# Mutating a minibinder against an HK97 gp10 family phage protein

The target is an HK97 gp10 family phage protein from a Thermoprotei archaeon.

Target sequence: MIKLYRKLGRIALKEFSDIVVDVEYREDRLRIHIVDGSFLDVWFSLTIKGKYAYHWERRFINGTVYRWDNARHEKWRSIGTYPHHFHEGTREKVKPFYAAKSPEDNFRKVLKYIRNYLSSRK

Starting minibinder: ERLRRIYREYAEDYAEDAYDRAPEGEDPETIIARAVRRFLRENPDAAAFYTEAEVERIIRERLAEVARR

Predicted complex (target, then binder):
């Protein structure tokens, strides 16, 4: 797991240097520090293959939070990409997440979302 | 007020994360204790708004909600 987090950290620093100011390797997750003062937490299960969460925390900035995960909850069964889903802006607003085959490509999708979000704002 | 709401929502997130990460069949009290410990360690400024007992109550209530799903 640590090797995957290191690889993702290198992707963030090399390919997303316009929005990433630092990476932090915590015991149980990877934290990406974003230029606006927000952070993205990345977590992969050690016991359930393919289980993940990407959590973009902005509540201290403007009251919003974004989360991409595949936790199996009955509430999200109707989402066309179940169990993959995306909480956009609030925990309650849930959309499909068309997950890529690799964790690296999912990570790029998430960072591209953040890049696009920040570039369309002042 | 705003920070109080944010830290409450954080504690709820820690409860859900602990539930989602837990081994199948793990004792709920162990899950709660782990979530509380992680929250307090990682969010020391929350002490301005919540006691440890209040954090535990928030986490316990949220975990019960998640477990009903």
């Amino acid at each position: 797991m640590i090797k995957l987090y290191r690889k993702l950290g290198r992707i963030a620093l090399k390919e997303f240097s316009d929005i990433v100011v630092d990476v932090e390797y915590r015991e149980d997750r990877l934290r990406i520090h974003i230029v606006d003062g927000s952070f993205l937490d990345v977590w992969f299960s050690l016991t359930i293959k393919g289980k993940y969460a990407y959590h973009w925390e902005r509540r201290f900035i403007n009251g919003t939070v974004y989360r991409w995960d595949n936790a199996r909850h009955e509430k999200w069964r109707s989402i066309g990409t179940y169990p993959h889903h995306f909480h956009e802006g609030t925990r309650e607003k849930v959309k499909p997440f068309y997950a890529a085959k690799s964790p690296e490509d999912n990570f790029r999708k998430v960072l591209k979302y953040i890049r696009n979000y920040l570039s369309s704002r002042k | 007020e705003r920070l109080r709401r944010i830290y409450r929502e954080y504690a709820e997130d820690y409860a859900e994360d602990a539930y989602d990460r837990a081994p199948e069949g793990e004792d709920p009290e162990t899950i709660i204790a782990r979530a509380v410990r992680r929250f307090l360690r990682e969010n020391p400024d929350a002490a301005a708004f919540y006691t440890e007992a209040e954090v535990e109550r928030i986490i316990r209530e949220r975990l019960a909600e998640v477990a009903r799903r």

Every structure and outcome here is computed, so each verdict comes from a prediction and not from an assay.

## Round 1: E52Y

E52Y is predicted to be tolerated, with no real change from the starting design. The binder's Glu52 sits in helix 4 and has no consistent contact with the target. Neither does the tyrosine, which probably explains why trading a charge for a ring matters so little. The starting design remains the incumbent.

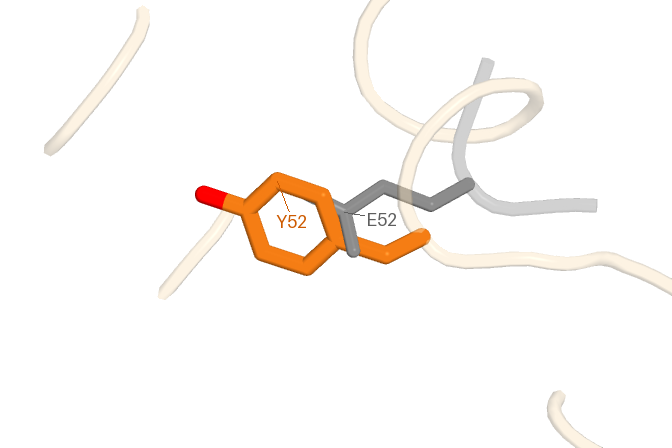
E52Y, with no target residue near enough to draw; close-ups show the old side chain in gray, the new one in orange and target residues in blue. These views use one predicted model apiece and draw its polar contacts as dashes; a bond that most other predictions lack is treated as absent in the text.

## Round 2: I6E

With I6E, predicted affinity decreases. Ile6, in the binder's helix 1, lies against the target's Arg59 and Phe60. The glutamate variant cannot be placed reliably, so its contacts are unknown. Presumably a carboxylate is a poor substitute for a compact hydrocarbon beside the phenyl ring, even with an arginine nearby. Ile6 stays.

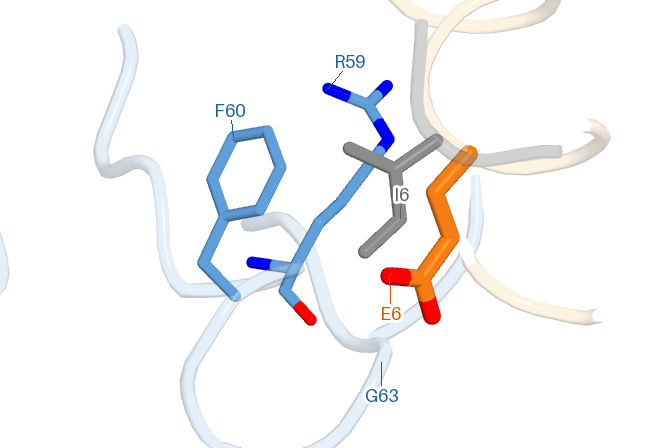
I6E with the target's Arg59, Phe60 and Gly63.

## Round 3: D20M

D20M comes out ahead in the prediction. Further along helix 1, Asp20 offers only a backbone hydrogen bond to the target's Lys51. Methionine keeps that bond and also packs against Trp43, Lys51 and Ala71 of the target. A long, flexible, nonpolar side chain seems to reach a surface that the short acid leaves uncovered. This design becomes the incumbent.

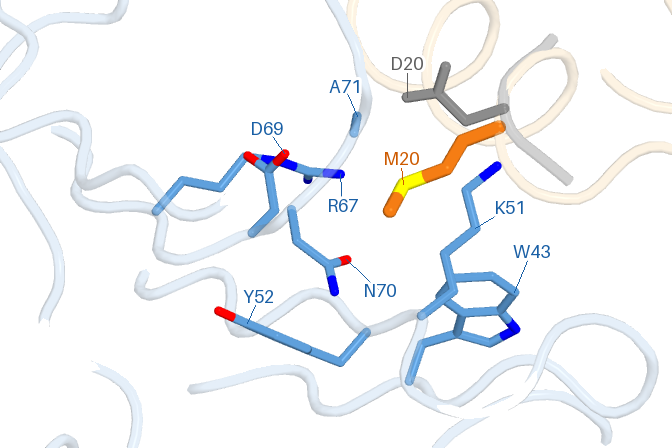
D20M among target residues including Trp43, Lys51 and Ala71.

## Round 4: D13S

The predicted effect of D13S is neutral. The binder's Asp13, in helix 1, forms salt bridges with the target's Arg59 and Arg91 but sits close to the like charge of Glu57. Serine gives up both the attraction and the repulsion, and hydrogen bonds to Arg59.

Meanwhile the binder's Glu16 pairs with Arg91, and its Tyr10 loses a hydrogen bond to Glu57. Gains and losses may simply cancel, and Asp13 is retained.

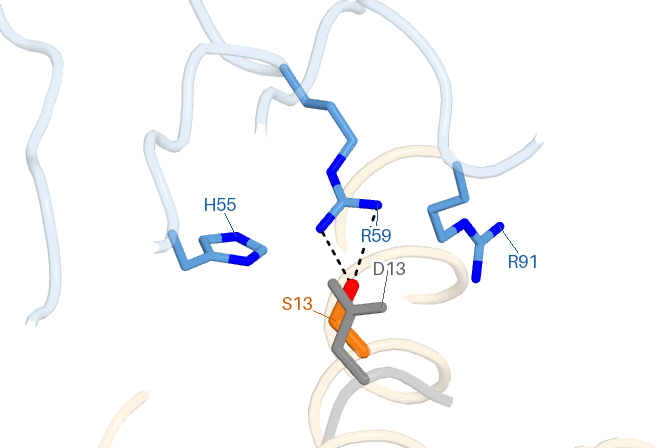
D13S with the target's His55, Arg59 and Arg91.

## Round 5: M20V/R38Q

The modelled interface deteriorates with M20V/R38Q. Valine only grazes the target's Lys51, giving up methionine's packing on Trp43 and Ala71. In the binder's helix 2, Arg38 has a salt bridge to the target's Asp28, though it lies near Arg29; glutamine reduces this to a hydrogen bond with Asp28. Either loss could be responsible, and neither mutation is kept.

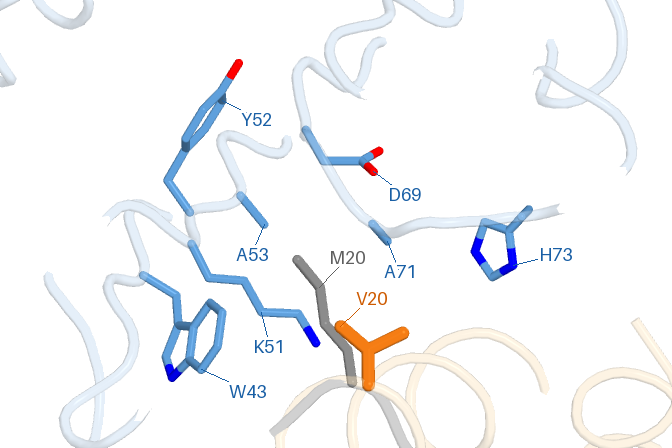
M20V with target residues including Trp43, Lys51 and Ala71.

## Round 6: I6L/M20Y

I6L/M20Y is predicted to be severely damaging. Leucine touches the same target residues as isoleucine, Arg59 and Phe60, although the binder's neighbouring Tyr7 loses contact with Phe60. Tyr20 keeps the backbone hydrogen bond and packing with the target's Lys51 but misses Trp43 and Ala71.

A rigid ring may fit where methionine sits less easily, or leucine's different branching may unsettle the start of the helix. The pair cannot distinguish these explanations, and the incumbent stands.

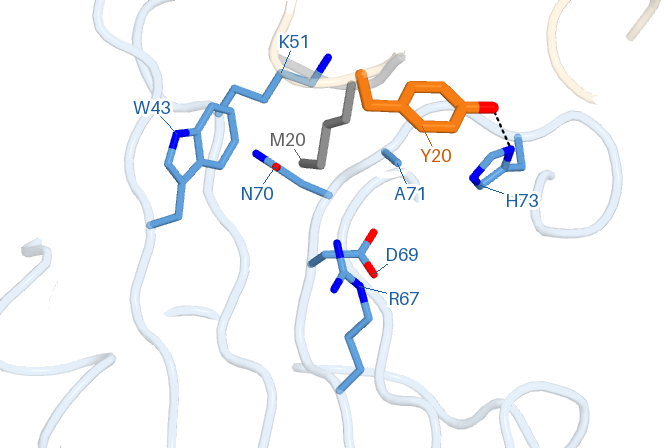
M20Y with target residues including Trp43, Lys51 and Ala71.

## Round 7: E9T/R21M

E9T/R21M falls far behind in the prediction. Both positions are in the binder's helix 1. Glu9 forms a salt bridge with the target's Arg59 and lies against Arg91, while Arg21 pairs with Asp28 and rests on Trp43.

The variant has no trustworthy binding geometry to inspect. Removing charged anchors from both ends of the contact surface is a plausible cause, but the blame cannot be divided. Both mutations are dropped.

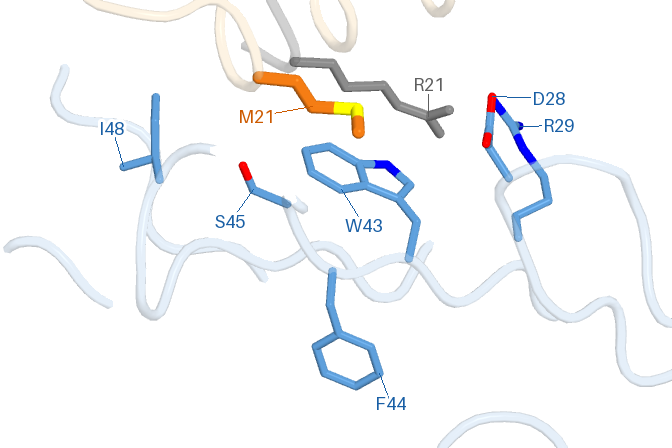
R21M with target residues including Asp28, Arg29 and Trp43.

## Round 8: E9A

Predicted affinity decreases with E9A. Alanine still touches the target's Arg59 but cannot form the salt bridge, and it no longer reaches Arg91. That arginine also switches its binder partner from Glu12 to Glu16. Contact with Arg59 alone does not appear sufficient, which suggests that the acid matters. Glu9 stays.

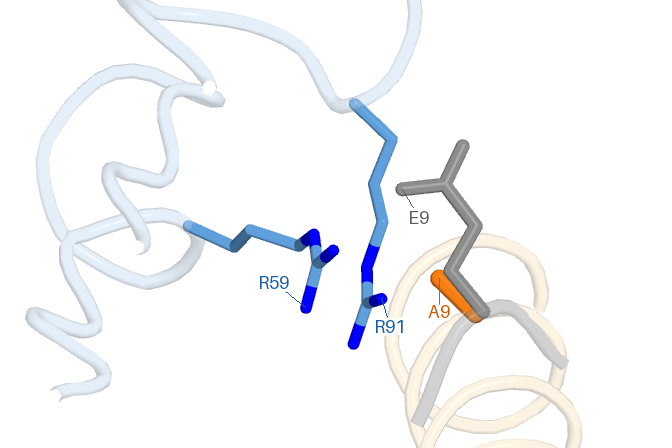
E9A with the target's Arg59 and Arg91.

## Round 9: R69Q

R69Q is predicted to be advantageous. Arg69, the binder's C-terminal residue, puts a positive charge near the target's Lys75. Glutamine only brushes His73, Glu74 and Lys75 of the target, so the benefit more likely comes from relieving repulsion than from new packing. Gln69 joins Met20 in the incumbent.

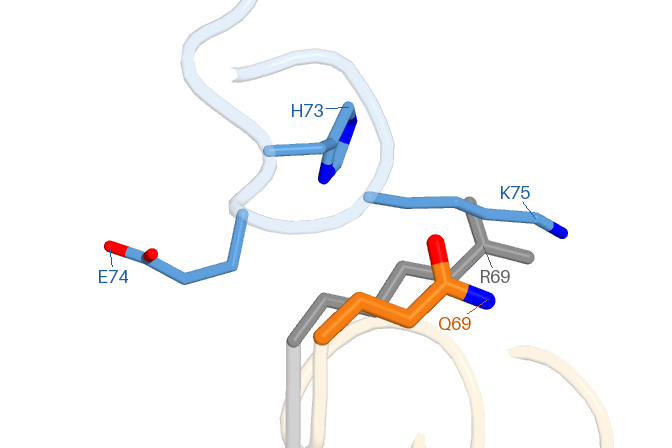
R69Q with the target's His73, Glu74 and Lys75.

## Round 10: Y14W

Y14W leaves predicted affinity about where it was. In the binder's helix 1, Tyr14 scarcely reaches the target's Arg29, whereas the larger indole lies against it. The binder's Asp17 also gains contacts with Arg29 and Trp43.

Against that, the binder's Glu42 loses its salt bridge to Arg29, and Met20 its backbone hydrogen bond to the target's Lys51. This looks like a rearrangement without net gain, and Tyr14 is retained.

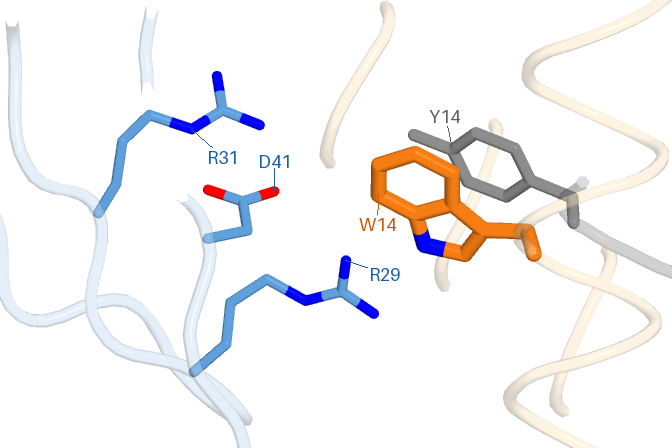
Y14W with the target's Arg29, Arg31 and Asp41.

## Round 11: E9R

The predicted effect of E9R is strongly negative. The binder's salt bridge to the target's Arg59 is replaced by two positive charges close together, and a new pairing of the binder's Glu16 with Arg91 does not make up for it. Alanine removes the attraction, while arginine appears to add repulsion as well, which would explain the larger penalty. The incumbent keeps Glu9.

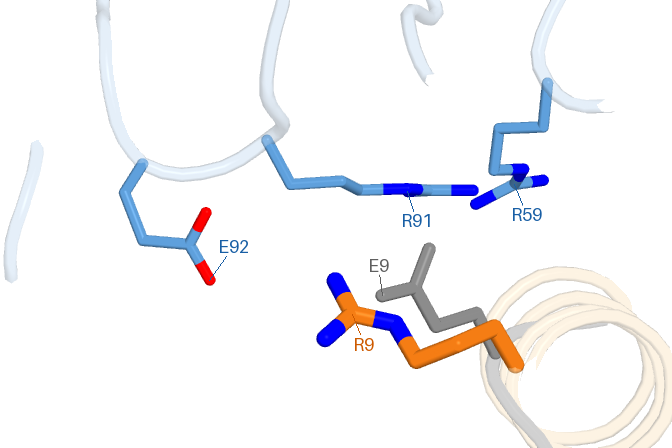
E9R with the target's Arg59, Arg91 and Glu92.

## Round 12: I6W

I6W comes out behind in the prediction. Tryptophan still packs against the target's Arg59 and Phe60 and adds a hydrogen bond to Glu57. However, the binder's Tyr10, one helical turn away, loses its own hydrogen bond to Glu57 and its packing on Arg59 and Phe60.

The indole seems to crowd out its neighbour. Together with the glutamate result, this suggests that position 6 needs a nonpolar side chain of modest size. Ile6 stays.

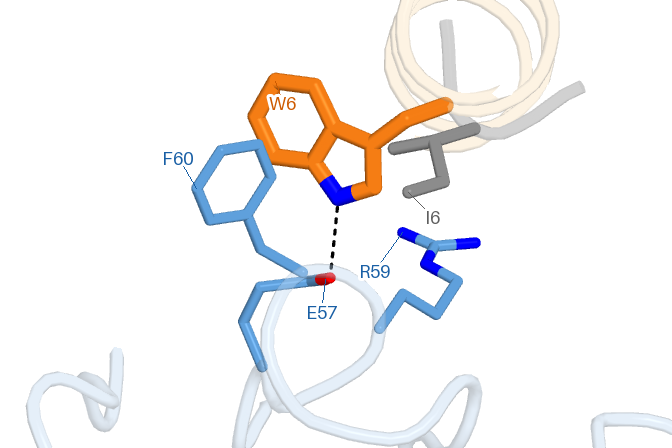
I6W with the target's Glu57, Arg59 and Phe60.

## Round 13: R21Y

With R21Y, the modelled interface deteriorates sharply. The salt bridge to the target's Asp28 disappears. Tyrosine instead lies against Trp43, Lys51 and Ala71 and hydrogen bonds to the backbone of the target's Tyr52.

This is the patch that the binder's Met20 occupies in the incumbent. The binder shifts, and Met20 leaves Trp43 for His73. The ring's new contacts apparently come at the expense of a better arrangement, and the mutation is discarded.

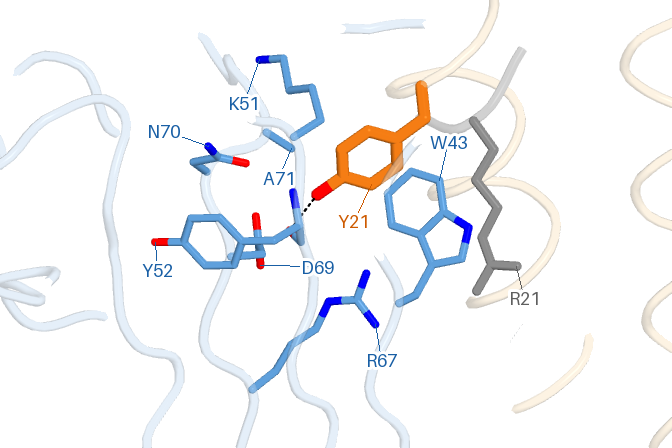
R21Y with target residues including Trp43, Lys51, Tyr52 and Ala71.

## Round 14: R21I

R21I also brings a large decrease in predicted affinity. Isoleucine packs against the target's Trp43 and Ser45 but offers Asp28 no charge, and at the far end of the helix the binder's Tyr7 loses Phe60. Tyrosine and isoleucine both keep contact with Trp43 and both lose the salt bridge, so the pairing with Asp28 is the likely reason arginine is favored. Arg21 stays.

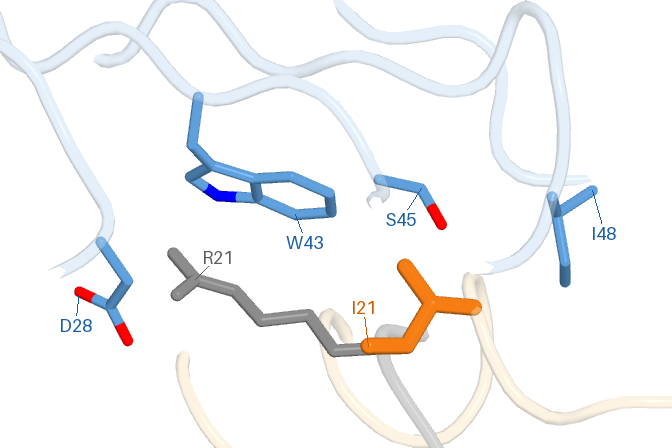
R21I with the target's Asp28, Trp43, Ser45 and Ile48.

## Round 15: L3D

The modelled interface improves with L3D. Leu3, near the start of the binder's helix 1, touches the target's Phe60, and aspartate does the same, so the contacts do not explain the gain. An acid in the first turn can stabilize a helix through its dipole, and this part of the target is positively charged, but both explanations are conjecture. Asp3 is carried forward with Met20 and Gln69.

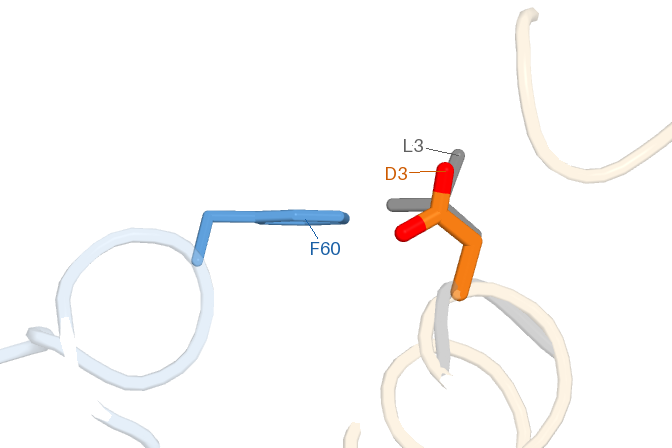
L3D with the target's Phe60.

## Round 16: Q69Y

Q69Y is predicted to be tolerated, with no clear gain. Where glutamine only skims the target's Glu74 and Lys75, tyrosine packs against His73 and Lys75. The binder's Tyr14 also picks up a hydrogen bond to the target's Arg29. The similar results for two uncharged residues fit the idea that removing arginine's charge is what counts at this terminus. Gln69 remains.

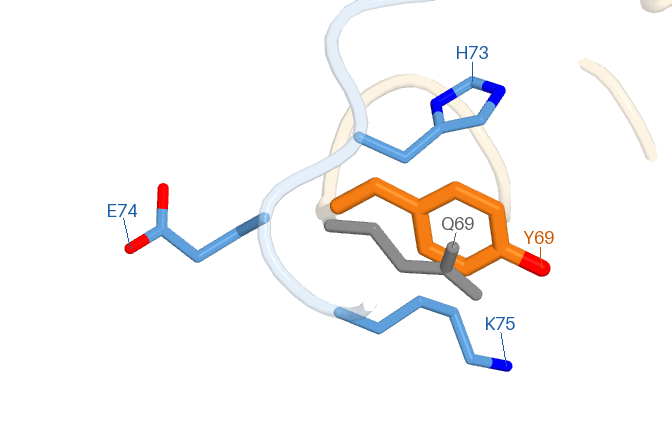
Q69Y with the target's His73, Glu74 and Lys75.

## Round 17: Y10D/D17V

Y10D/D17V is predicted to be highly damaging. The binder's Tyr10 hydrogen bonds to the target's Glu57 and packs against Glu57, Arg59 and Phe60, whereas aspartate makes only glancing contact with Arg59. Val17 trades a salt bridge with the target's Arg67 for packing on Asp28 and Trp43.

The binder shifts, and its Arg2 and Asp3 lose their contacts with Phe60. Lost packing at position 10 and lost charge at position 17 could each contribute. Neither mutation is kept.

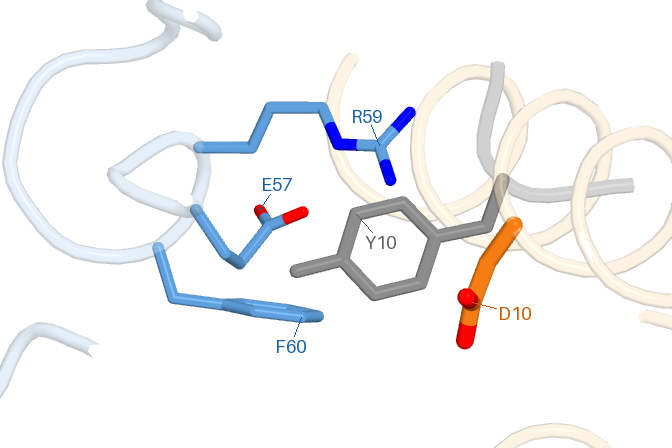
Y10D with the target's Glu57, Arg59 and Phe60.

## Round 18: Y10I/R34K

Predicted affinity increases with Y10I/R34K. Isoleucine gives up tyrosine's hydrogen bond to the target's Glu57 and its contact with Arg59, but still packs against Glu57 and Phe60. Position 34, in the binder's helix 2, has no lasting target contact as either arginine or lysine.

Elsewhere, the binder's Tyr14 packs against and hydrogen bonds to the target's Arg29, Met20 reaches Asn70, and Glu42 loses its salt bridge to Arg29. A smaller nonpolar residue at position 10 may let the helix settle better, but neither mutation is tested alone. Both enter the incumbent.

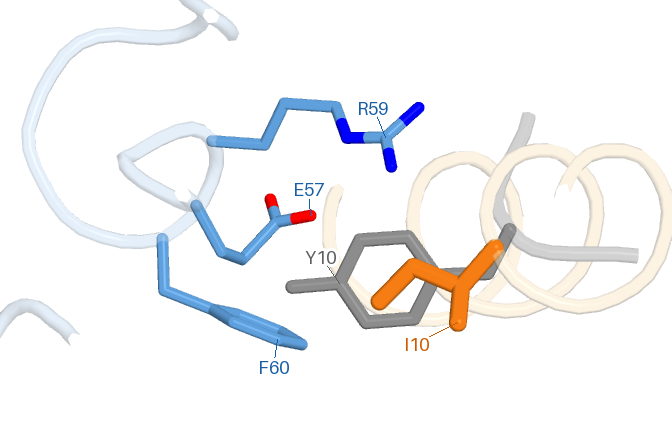
Y10I with the target's Glu57, Arg59 and Phe60.

## The resulting design

The best design overall carries L3D/Y10I/D20M/R34K/R69Q. It comes out far ahead of the starting design in the prediction, and its interface is modelled with confidence.

Final sequence: ERDRRIYREIAEDYAEDAYMRAPEGEDPETIIAKAVRRFLRENPDAAAFYTEAEVERIIRERLAEVARQ

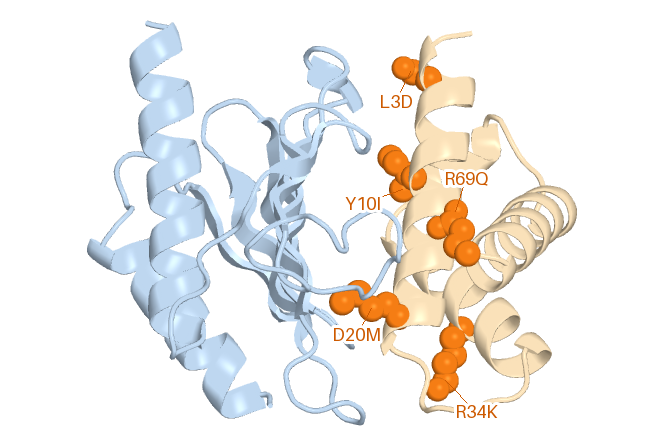
The final complex, with the target in pale blue, the binder in pale orange and side chains that differ from the start as orange spheres.

## What this target wants from a binder

The predictions favor a helix that carries most of the interface, running from the target's Phe60 to its Trp43. At the Phe60 end, binder positions 6, 7 and 10 supply the packing. Isoleucine is preferred to glutamate or tryptophan at 6, and the best design has isoleucine at 10 too. Aspartate is favored over leucine at 3, for uncertain reasons.

At the other end, the predictions favor a long, flexible, nonpolar residue at binder position 20, with methionine covering the target's Trp43, Lys51, Asn70 and Ala71. They favor arginine at 21, where it both rests on Trp43 and pairs with Asp28.

Between these ends, the binder's acids meet the target's arginines. Glu9 against Arg59 has the clearest support, Asp17 pairs with Arg67, and Asp13 can give way to serine. Helix 2 adds salt bridges from the binder's Arg37, Arg38 and Arg41 to the target's Glu27 and Asp28, though their individual value is untested.

The predictions argue against a positive charge at binder positions 9 or 69, near the target's Arg59 and Lys75, and against trading the salt bridge at 21 for packing. Larger rings at 14 and 69 add contact without a predicted benefit, and at 6 the extra bulk appears to displace a neighbour.